Student: The target is a MalT-like TPR region domain-containing protein from Candidatus Giovannonibacteria: MCSGELLIHMRIRYAEGNYAEAYSAANLVIIRGNITSYGNALALAYKAEAYLALNLNESLWLFIFKWYEQAFQFAQLTIGPECRIRVLRSHARSLIKMRRPGALAAMREADKLVRENNLNELEYWF

The starting nanobody, numbered sequentially along its chain, is: QVQLVESGGGLVQAGDSLRLSCAASGRDFRLIDAGWFRQAPGKERERVASINWGGGSTDYADSVKGRFTISRDNAKRTLYLQMNTLKPEDTAVYYCAAIINDGRLYWGQGTQVTVSS

Computed backbone of the complex, before any changes:
């Protein structure tokens, strides 16, 4: 399965609630490489959200913070604001689930980018 | 191991131009996406420009649109930033960043650009 097909598979498994399969697919995207900055950023965001949905161990949530840091770095190499918007929205959802501050600020930043770039129809979910 | 090295920085006067280069070295790699970033004293690092896989799409920070041009030469594994009509506000350390086919993000060491009035 090529990296583009694997990204689609990852998104479908997440939408179905198959978080273990979504997490595994996200890891394969990241490990295989040879994918755009956009693809890497999305895979990291899906990995984080899938990991949280599995709700295994709060002491391991430090990895989620690192994955979003990396996702933002990749998002900054993308063309246009769409990837940054999607990573910010994902980050906000994860902060809410982790009961951590910053979700409102991340949502406000994403909404600002949407307004400034006339992306009001951008799908809120991945 | 892949290494990114910036060059072309220096001291110039407002209104001048500079061209920055970022040479990528190493074995058996291909550049995917790349960009230029800058960090002024006391500020966070900010994106200046980015360029995609094939070089057909670029994006710029609002503060540099129309003045700066990002380009790449894939055969030479080199990324460029042409900076025209420089302003004192452009004073910063400029970094290149790139993703290669191993999926990892690489950063250069930075080159200083100083624009005096």
């Amino acid at each position: 399965m090529c990296s583009g097909e694997l990204l689609i598979h990852m998104r479908i498994r997440y939408a179905e609630g198959n978080y273990a399969e979504a997490y595994s697919a996200a890891n394969l995207v990241i490990i295989r490489g040879n994918i755009t900055s956009y693809g890497n950023a999305l895979a990291l965001a899906y990995k984080a959200e899938a990991y949280l949905a599995l709700n295994l161990n709060e002491s391991l949530w430090l990895f989620i913070f690192k994955w979003y840091e990396q996702a933002f770095q990749f998002a900054q190499l993308t063309i246009g604001p769409e990837c940054r918007i999607r990573v910010l929205r994902s980050h906000a959802r994860s902060l809410i689930k982790m009961r951590r501050p910053g979700a409102l600020a991340a949502m406000r930043e994403a909404d600002k980018l949407v307004r400034e770039n006339n992306l009001n129809e951008l799908e809120y979910w991945f | 191991q892949v290494q990114l090295v910036e060059s072309g920085g220096g001291l110039v006067q407002a209104g001048d131009s500079l061209r920055l280069s970022c040479a990528a070295s190493g074995r058996d790699f291909r550049l995917i996406d790349a960009g230029w970033f800058r960090q002024a004293p006391g500020k966070e690092r900010e994106r200046v420009a980015s360029i995609n896989w094939g070089g057909g799409s670029t994006d710029y920070a609002d503060s540099v649109k129309g003045r700066f041009t990002i380009s790449r030469d894939n055969a030479k594994r080199t990324l460029y930033l042409q900076m025209n009509t420089l302003k004192p506000e452009d004073t910063a350390v400029y970094y290149c960043a790139a993703i290669i086919n191993d999926g990892r993000l690489y950063w250069g060491q930075g080159t200083q650009v100083t624009v005096s009035s």

How does it sit?

Tutor: All structures and binding effects here are computed, not measured. The nanobody's CDR3 residues Ile99 and Leu105 and framework Phe37 cover a target helix bearing Gln73, Phe74, Gln76 and Leu77. CDR2 meets the following loop, around target Ile79. In CDR1, Arg30 hydrogen-bonds to target Asn34, and Asp33 to target Ser37.

Student: What comes of mutating the nanobody's aspartate 33 to asparagine and isoleucine 100 to valine?

Tutor: Predicted affinity decreases, and the mutant has no reliable placement. Asp33 bonds to both backbone and side chain of target Ser37, while Ile100 in CDR3 lacks a steady contact. Asparagine may accept those bonds less well, but neither mutation is isolated.

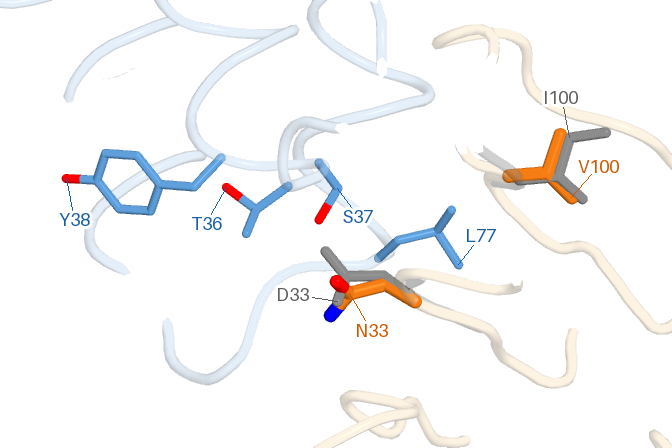
Aspartate 33 to asparagine and isoleucine 100 to valine, overlaid on the earlier pose, with old side chains gray, new ones orange, and target Thr36, Ser37, Tyr38 and Leu77 blue. In every panel, a dashed line is a polar contact in that particular model; the description keeps to bonds found in a majority of the models.

Student: And asparagine 101 to serine with leucine 105 to phenylalanine?

Tutor: The pair is predicted to stabilize the complex, making this the current lead. Position 101 keeps its backbone-to-backbone bond with target Asn34. Phe105 retains leucine's contacts with target Gln73 and Phe74 and adds Leu77, so the broader ring plausibly covers this hydrophobic patch better.

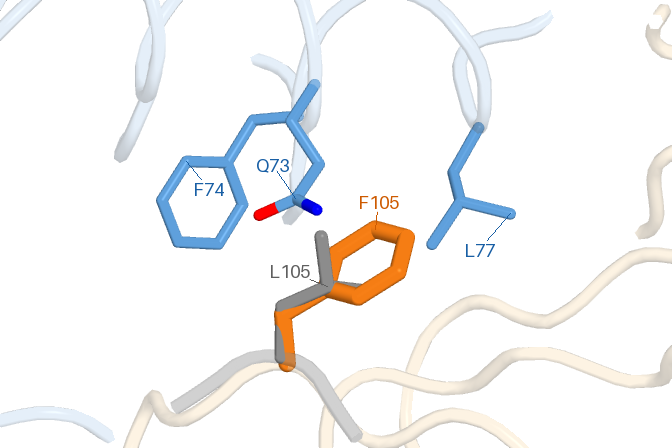
Leucine 105 to phenylalanine beside target Gln73, Phe74 and Leu77.

Student: What about alanine 34 to tryptophan and serine 101 to glutamine?

Tutor: Predicted affinity decreases sharply, leaving the pose uncertain. Ala34 in CDR1 only grazes target Leu77, and tryptophan may not fit there. Glutamine could in principle keep the backbone bond to target Asn34.

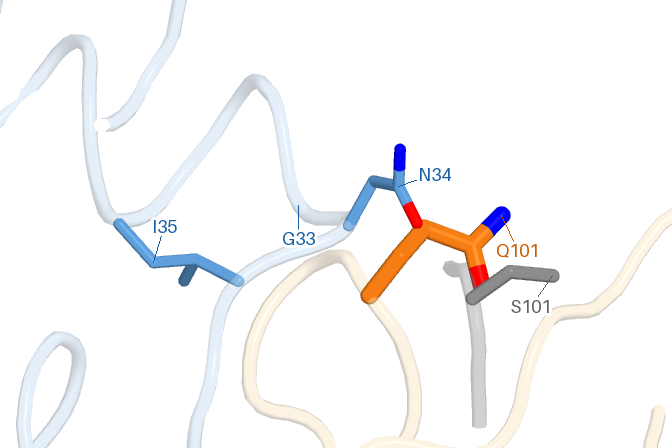
Serine 101 to glutamine, overlaid on the earlier pose near target Gly33, Asn34 and Ile35.

Student: Isoleucine 32 to valine with glycine 35 to tyrosine?

Tutor: That is expected to hurt badly, and no dependable pose emerges. In CDR1, Ile32 brushes the target's Asn34 loop and Gly35 brushes its Leu77. A ring replacing glycine may crowd the interface.

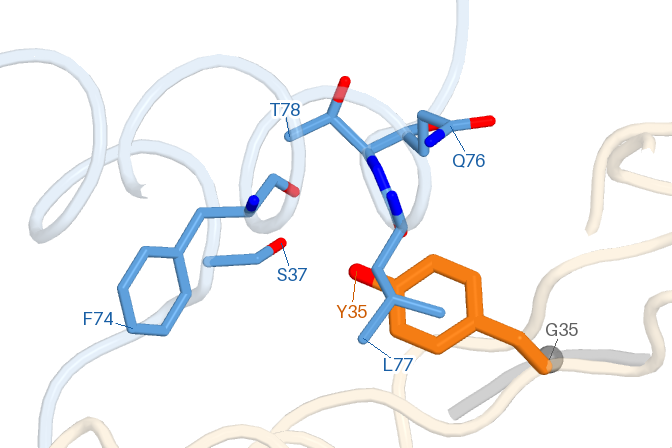
Glycine 35 to tyrosine, overlaid on the earlier pose near target Ser37, Phe74 and Leu77.

Student: How about arginine 30 to valine and alanine 34 to leucine?

Tutor: The predicted effect is strongly negative, with the placement unresolved. In the current lead, Arg30 only skims target Asn34, as Ala34 does target Leu77. Both mutants enlarging position 34 fare poorly, suggesting limited room, though each carries another mutation.

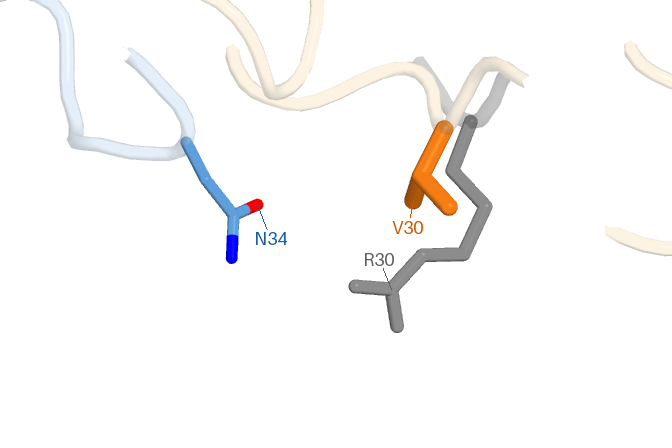
Arginine 30 to valine, overlaid on the earlier pose near target Asn34.

Student: What does alanine 98 to valine do alone?

Tutor: It is predicted to destabilize the complex greatly, leaving no trustworthy pose. Ala98 hardly reaches target Leu77, so lost contact explains little. A branched side chain may distort the base of CDR3.

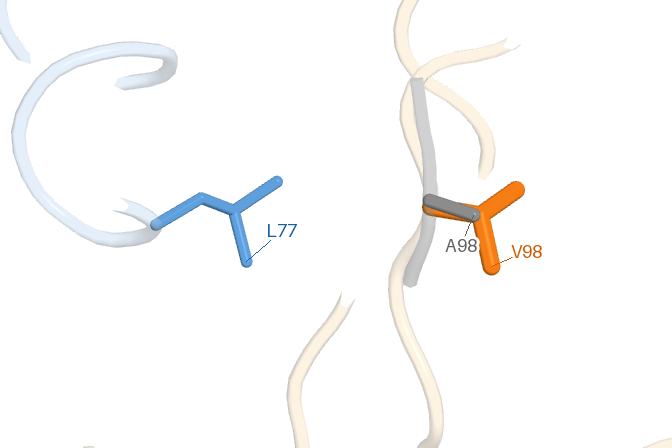
Alanine 98 to valine beside target Leu77.

Student: And serine 50 to arginine with aspartate 59 to asparagine?

Tutor: Predicted affinity decreases steeply, and the new contacts are uncertain. In CDR2, Ser50 rests against target Leu77 and bonds to the backbone of target Thr78, while Asp59 lies on target Ile79 and bonds to the backbone of target Gly80. Arginine may be too long for serine's niche.

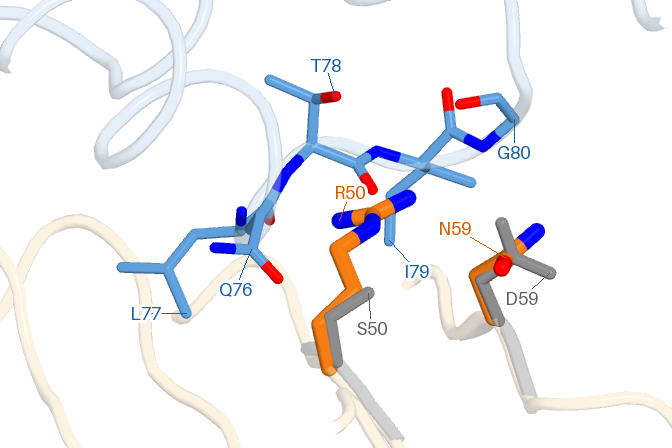
Serine 50 to arginine and aspartate 59 to asparagine, overlaid on the earlier pose along target Gln76 to Gly80.

Student: Aspartate 59 to glutamate?

Tutor: It is expected to hurt, and the pose is unreliable. The charge is unchanged, so the extra length may misplace the carboxylate that bonds to target Gly80.

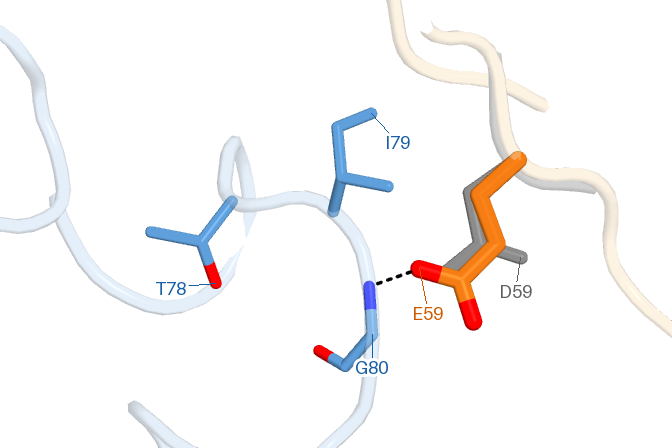
Aspartate 59 to glutamate beside target Thr78, Ile79 and Gly80.

Student: What about returning phenylalanine 105 to leucine?

Tutor: The predicted effect is negative. Leucine still meets target Gln73 and Phe74 but loses Leu77. This isolates position 105 and supports the ring's contribution, so Phe105 stays.

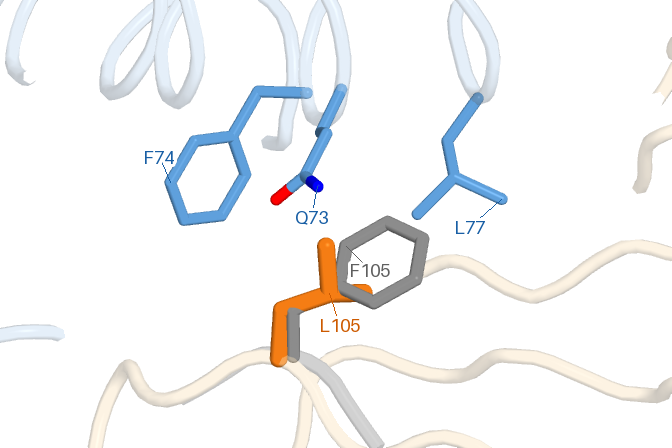
Phenylalanine 105 to leucine beside target Gln73, Phe74 and Leu77.

Student: Isoleucine 32 to tyrosine with threonine 58 to glutamate?

Tutor: These are predicted to destabilize the complex severely, with no settled pose. Ile32 lightly touches the target's Asn34 loop, and Thr58 in CDR2 its Ile79. Such faint contacts do not explain the drop.

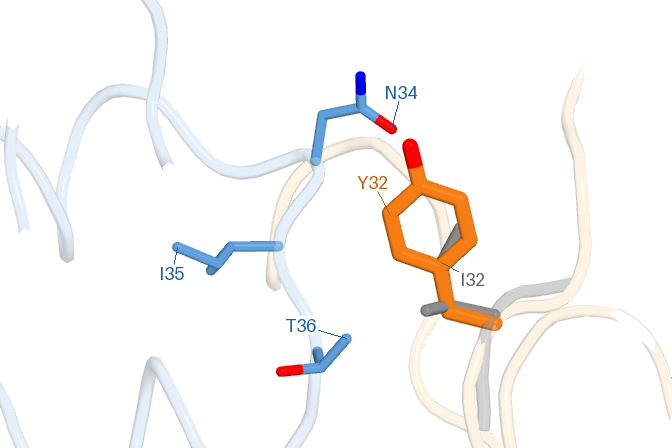
Isoleucine 32 to tyrosine, overlaid on the earlier pose near target Asn34, Ile35 and Thr36.

Student: How do serine 50 to lysine and serine 57 to tryptophan fare?

Tutor: They are expected to hurt greatly, and the mutant cannot be placed reliably. These CDR2 serines nestle against target Leu77 and Ile79, respectively. As with arginine, a long cation at 50 may fit poorly, though tryptophan could also be responsible.

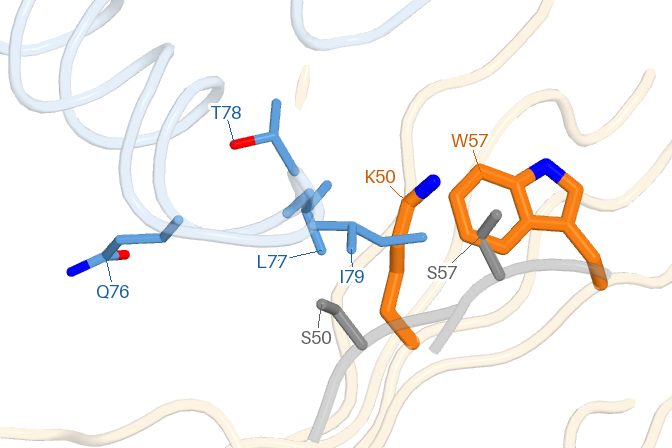
Serine 50 to lysine and serine 57 to tryptophan along target Gln76 to Ile79.

Student: Alanine 97 to isoleucine and isoleucine 99 to glycine?

Tutor: Predicted affinity decreases sharply, without a credible pose. Ala97 grazes target Leu77, while Ile99 presses against target Ser37, Phe74 and Leu77. Glycine may loosen CDR3, or bulk at 97 may displace it.

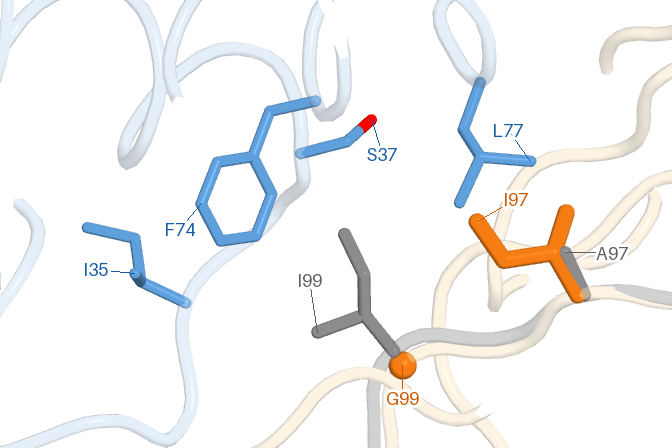
Isoleucine 99 to glycine and alanine 97 to isoleucine, overlaid on the earlier pose near target Ser37, Phe74 and Leu77.

Student: And arginine 30 to glutamate with alanine 98 to phenylalanine?

Tutor: The predicted effect is negative, and the placement is doubtful. The original residues only brush target Asn34 and Leu77, respectively. Crowding at 98 would agree with the valine result, but the charge reversal may matter too.

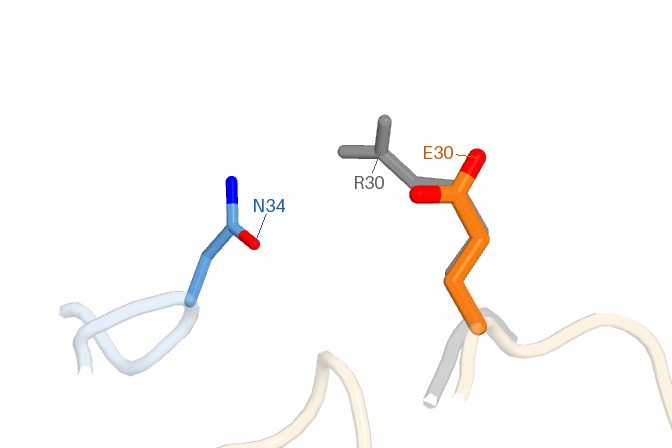
Arginine 30 to glutamate beside target Asn34.

Student: What does isoleucine 99 to serine do?

Tutor: Predicted affinity increases greatly, and this becomes the current lead. Serine gives up target Leu77, keeps touching target Phe74, and hydrogen-bonds to target Ser37, which isoleucine merely leans on. This spot seems to favor a small polar partner, and glycine offers no such hydroxyl.

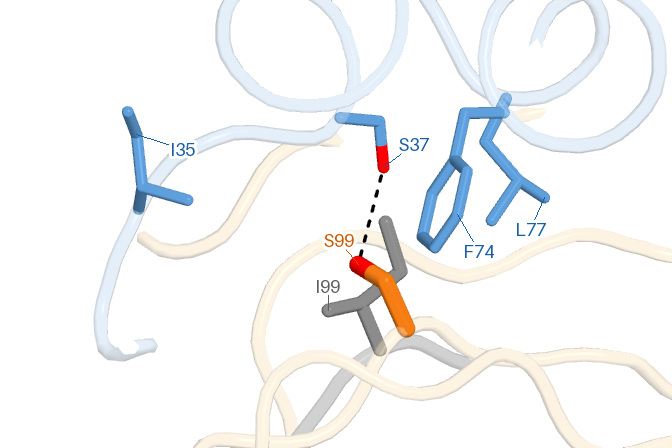
Isoleucine 99 to serine beside target Ser37, Phe74 and Leu77.

Student: Aspartate 59 to tyrosine with glycine 103 to serine?

Tutor: Together they are expected to help, and both join the current lead. Gly103 in CDR3 only skims the target, whereas serine rests on target Ile30 and hydrogen-bonds to its backbone and to target Asn40. Tyr59 stays against target Ile79 but lacks the bond to Gly80.

Elsewhere, Asp33 gains contact with target Leu77, and Ser50 loses its bond to target Thr78. Framework Arg47 bonds to the backbone of target Gln76 and no longer sits near the like-charged target Arg84. The gains presumably outweigh the losses, but neither mutation can be credited alone.

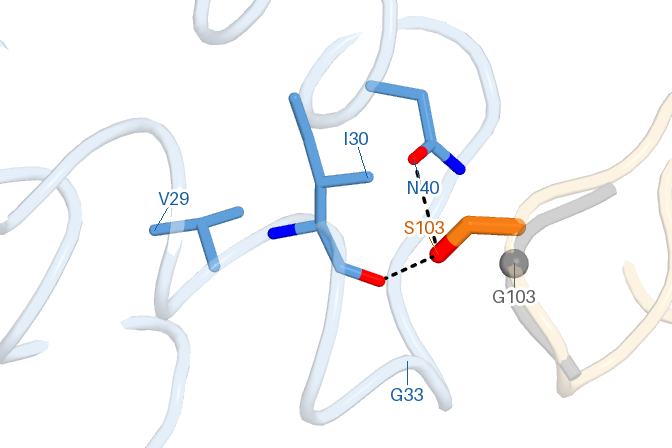
Glycine 103 to serine beside target Ile30, Gly33 and Asn40.

Student: What about arginine 30 to phenylalanine and phenylalanine 105 to leucine?

Tutor: The pair is predicted to destabilize the complex strongly. In the current lead, Arg30 hydrogen-bonds to target Asn34, which phenylalanine only grazes. Leu105 keeps the ring's target partners, though perhaps covering them less fully. The nanobody's Asp33 loses target Leu77, while its Asn52 gains target Ile79. Both the lost bond and the lost ring may contribute.

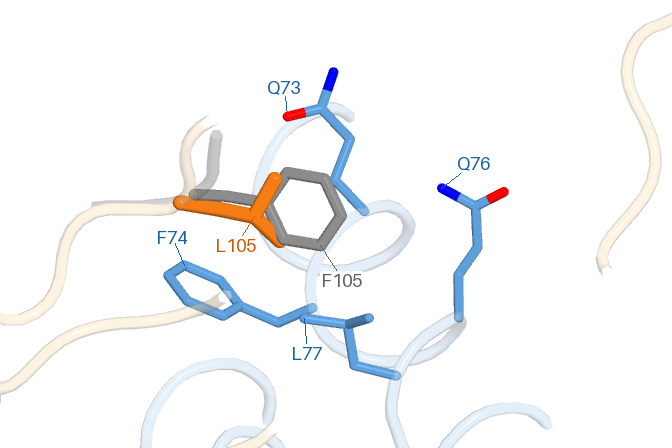
Phenylalanine 105 to leucine beside target Gln73, Phe74, Gln76 and Leu77.

Student: Which design comes out best overall?

Tutor: The one carrying Tyr59, Ser99, Ser101, Ser103 and Phe105. Its modelled interface is confident, and its predicted binding is far better than at the start: QVQLVESGGGLVQAGDSLRLSCAASGRDFRLIDAGWFRQAPGKERERVASINWGGGSTYYADSVKGRFTISRDNAKRTLYLQMNTLKPEDTAVYYCAASISDSRFYWGQGTQVTVSS

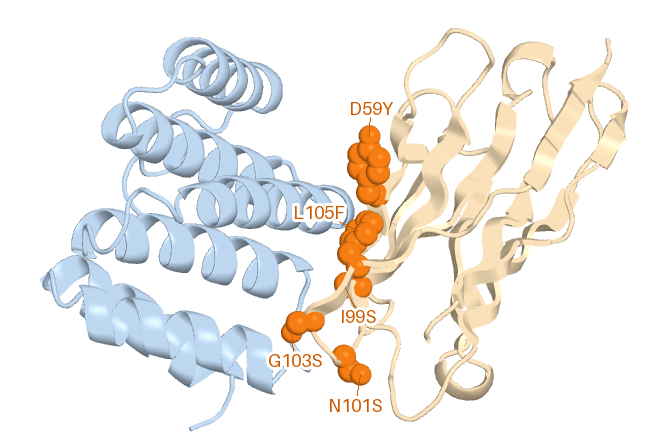
The final complex, with the target pale blue, the nanobody pale orange, and side chains differing from the start as orange spheres.

Student: So what does this target want from a binder?

Tutor: The predictions favor aromatic cover for the target's Phe74 and Leu77 patch, supplied by Phe105 and Phe37, with hydrogen bonds around it. Ser99 and Asp33 pair with target Ser37, Arg30 and the backbone at 101 with target Asn34, and Ser103 with target Ile30 and Asn40. Ser57 and Tyr59 lie against target Ile79, while Arg47 bonds to the nearby target backbone.

They disfavor leucine at 105, glutamate at 59 and enlarging Ala98. Bulk at nanobody positions 34, 35 and 97 and long cations at 50 also look risky, though that evidence comes only from paired mutations.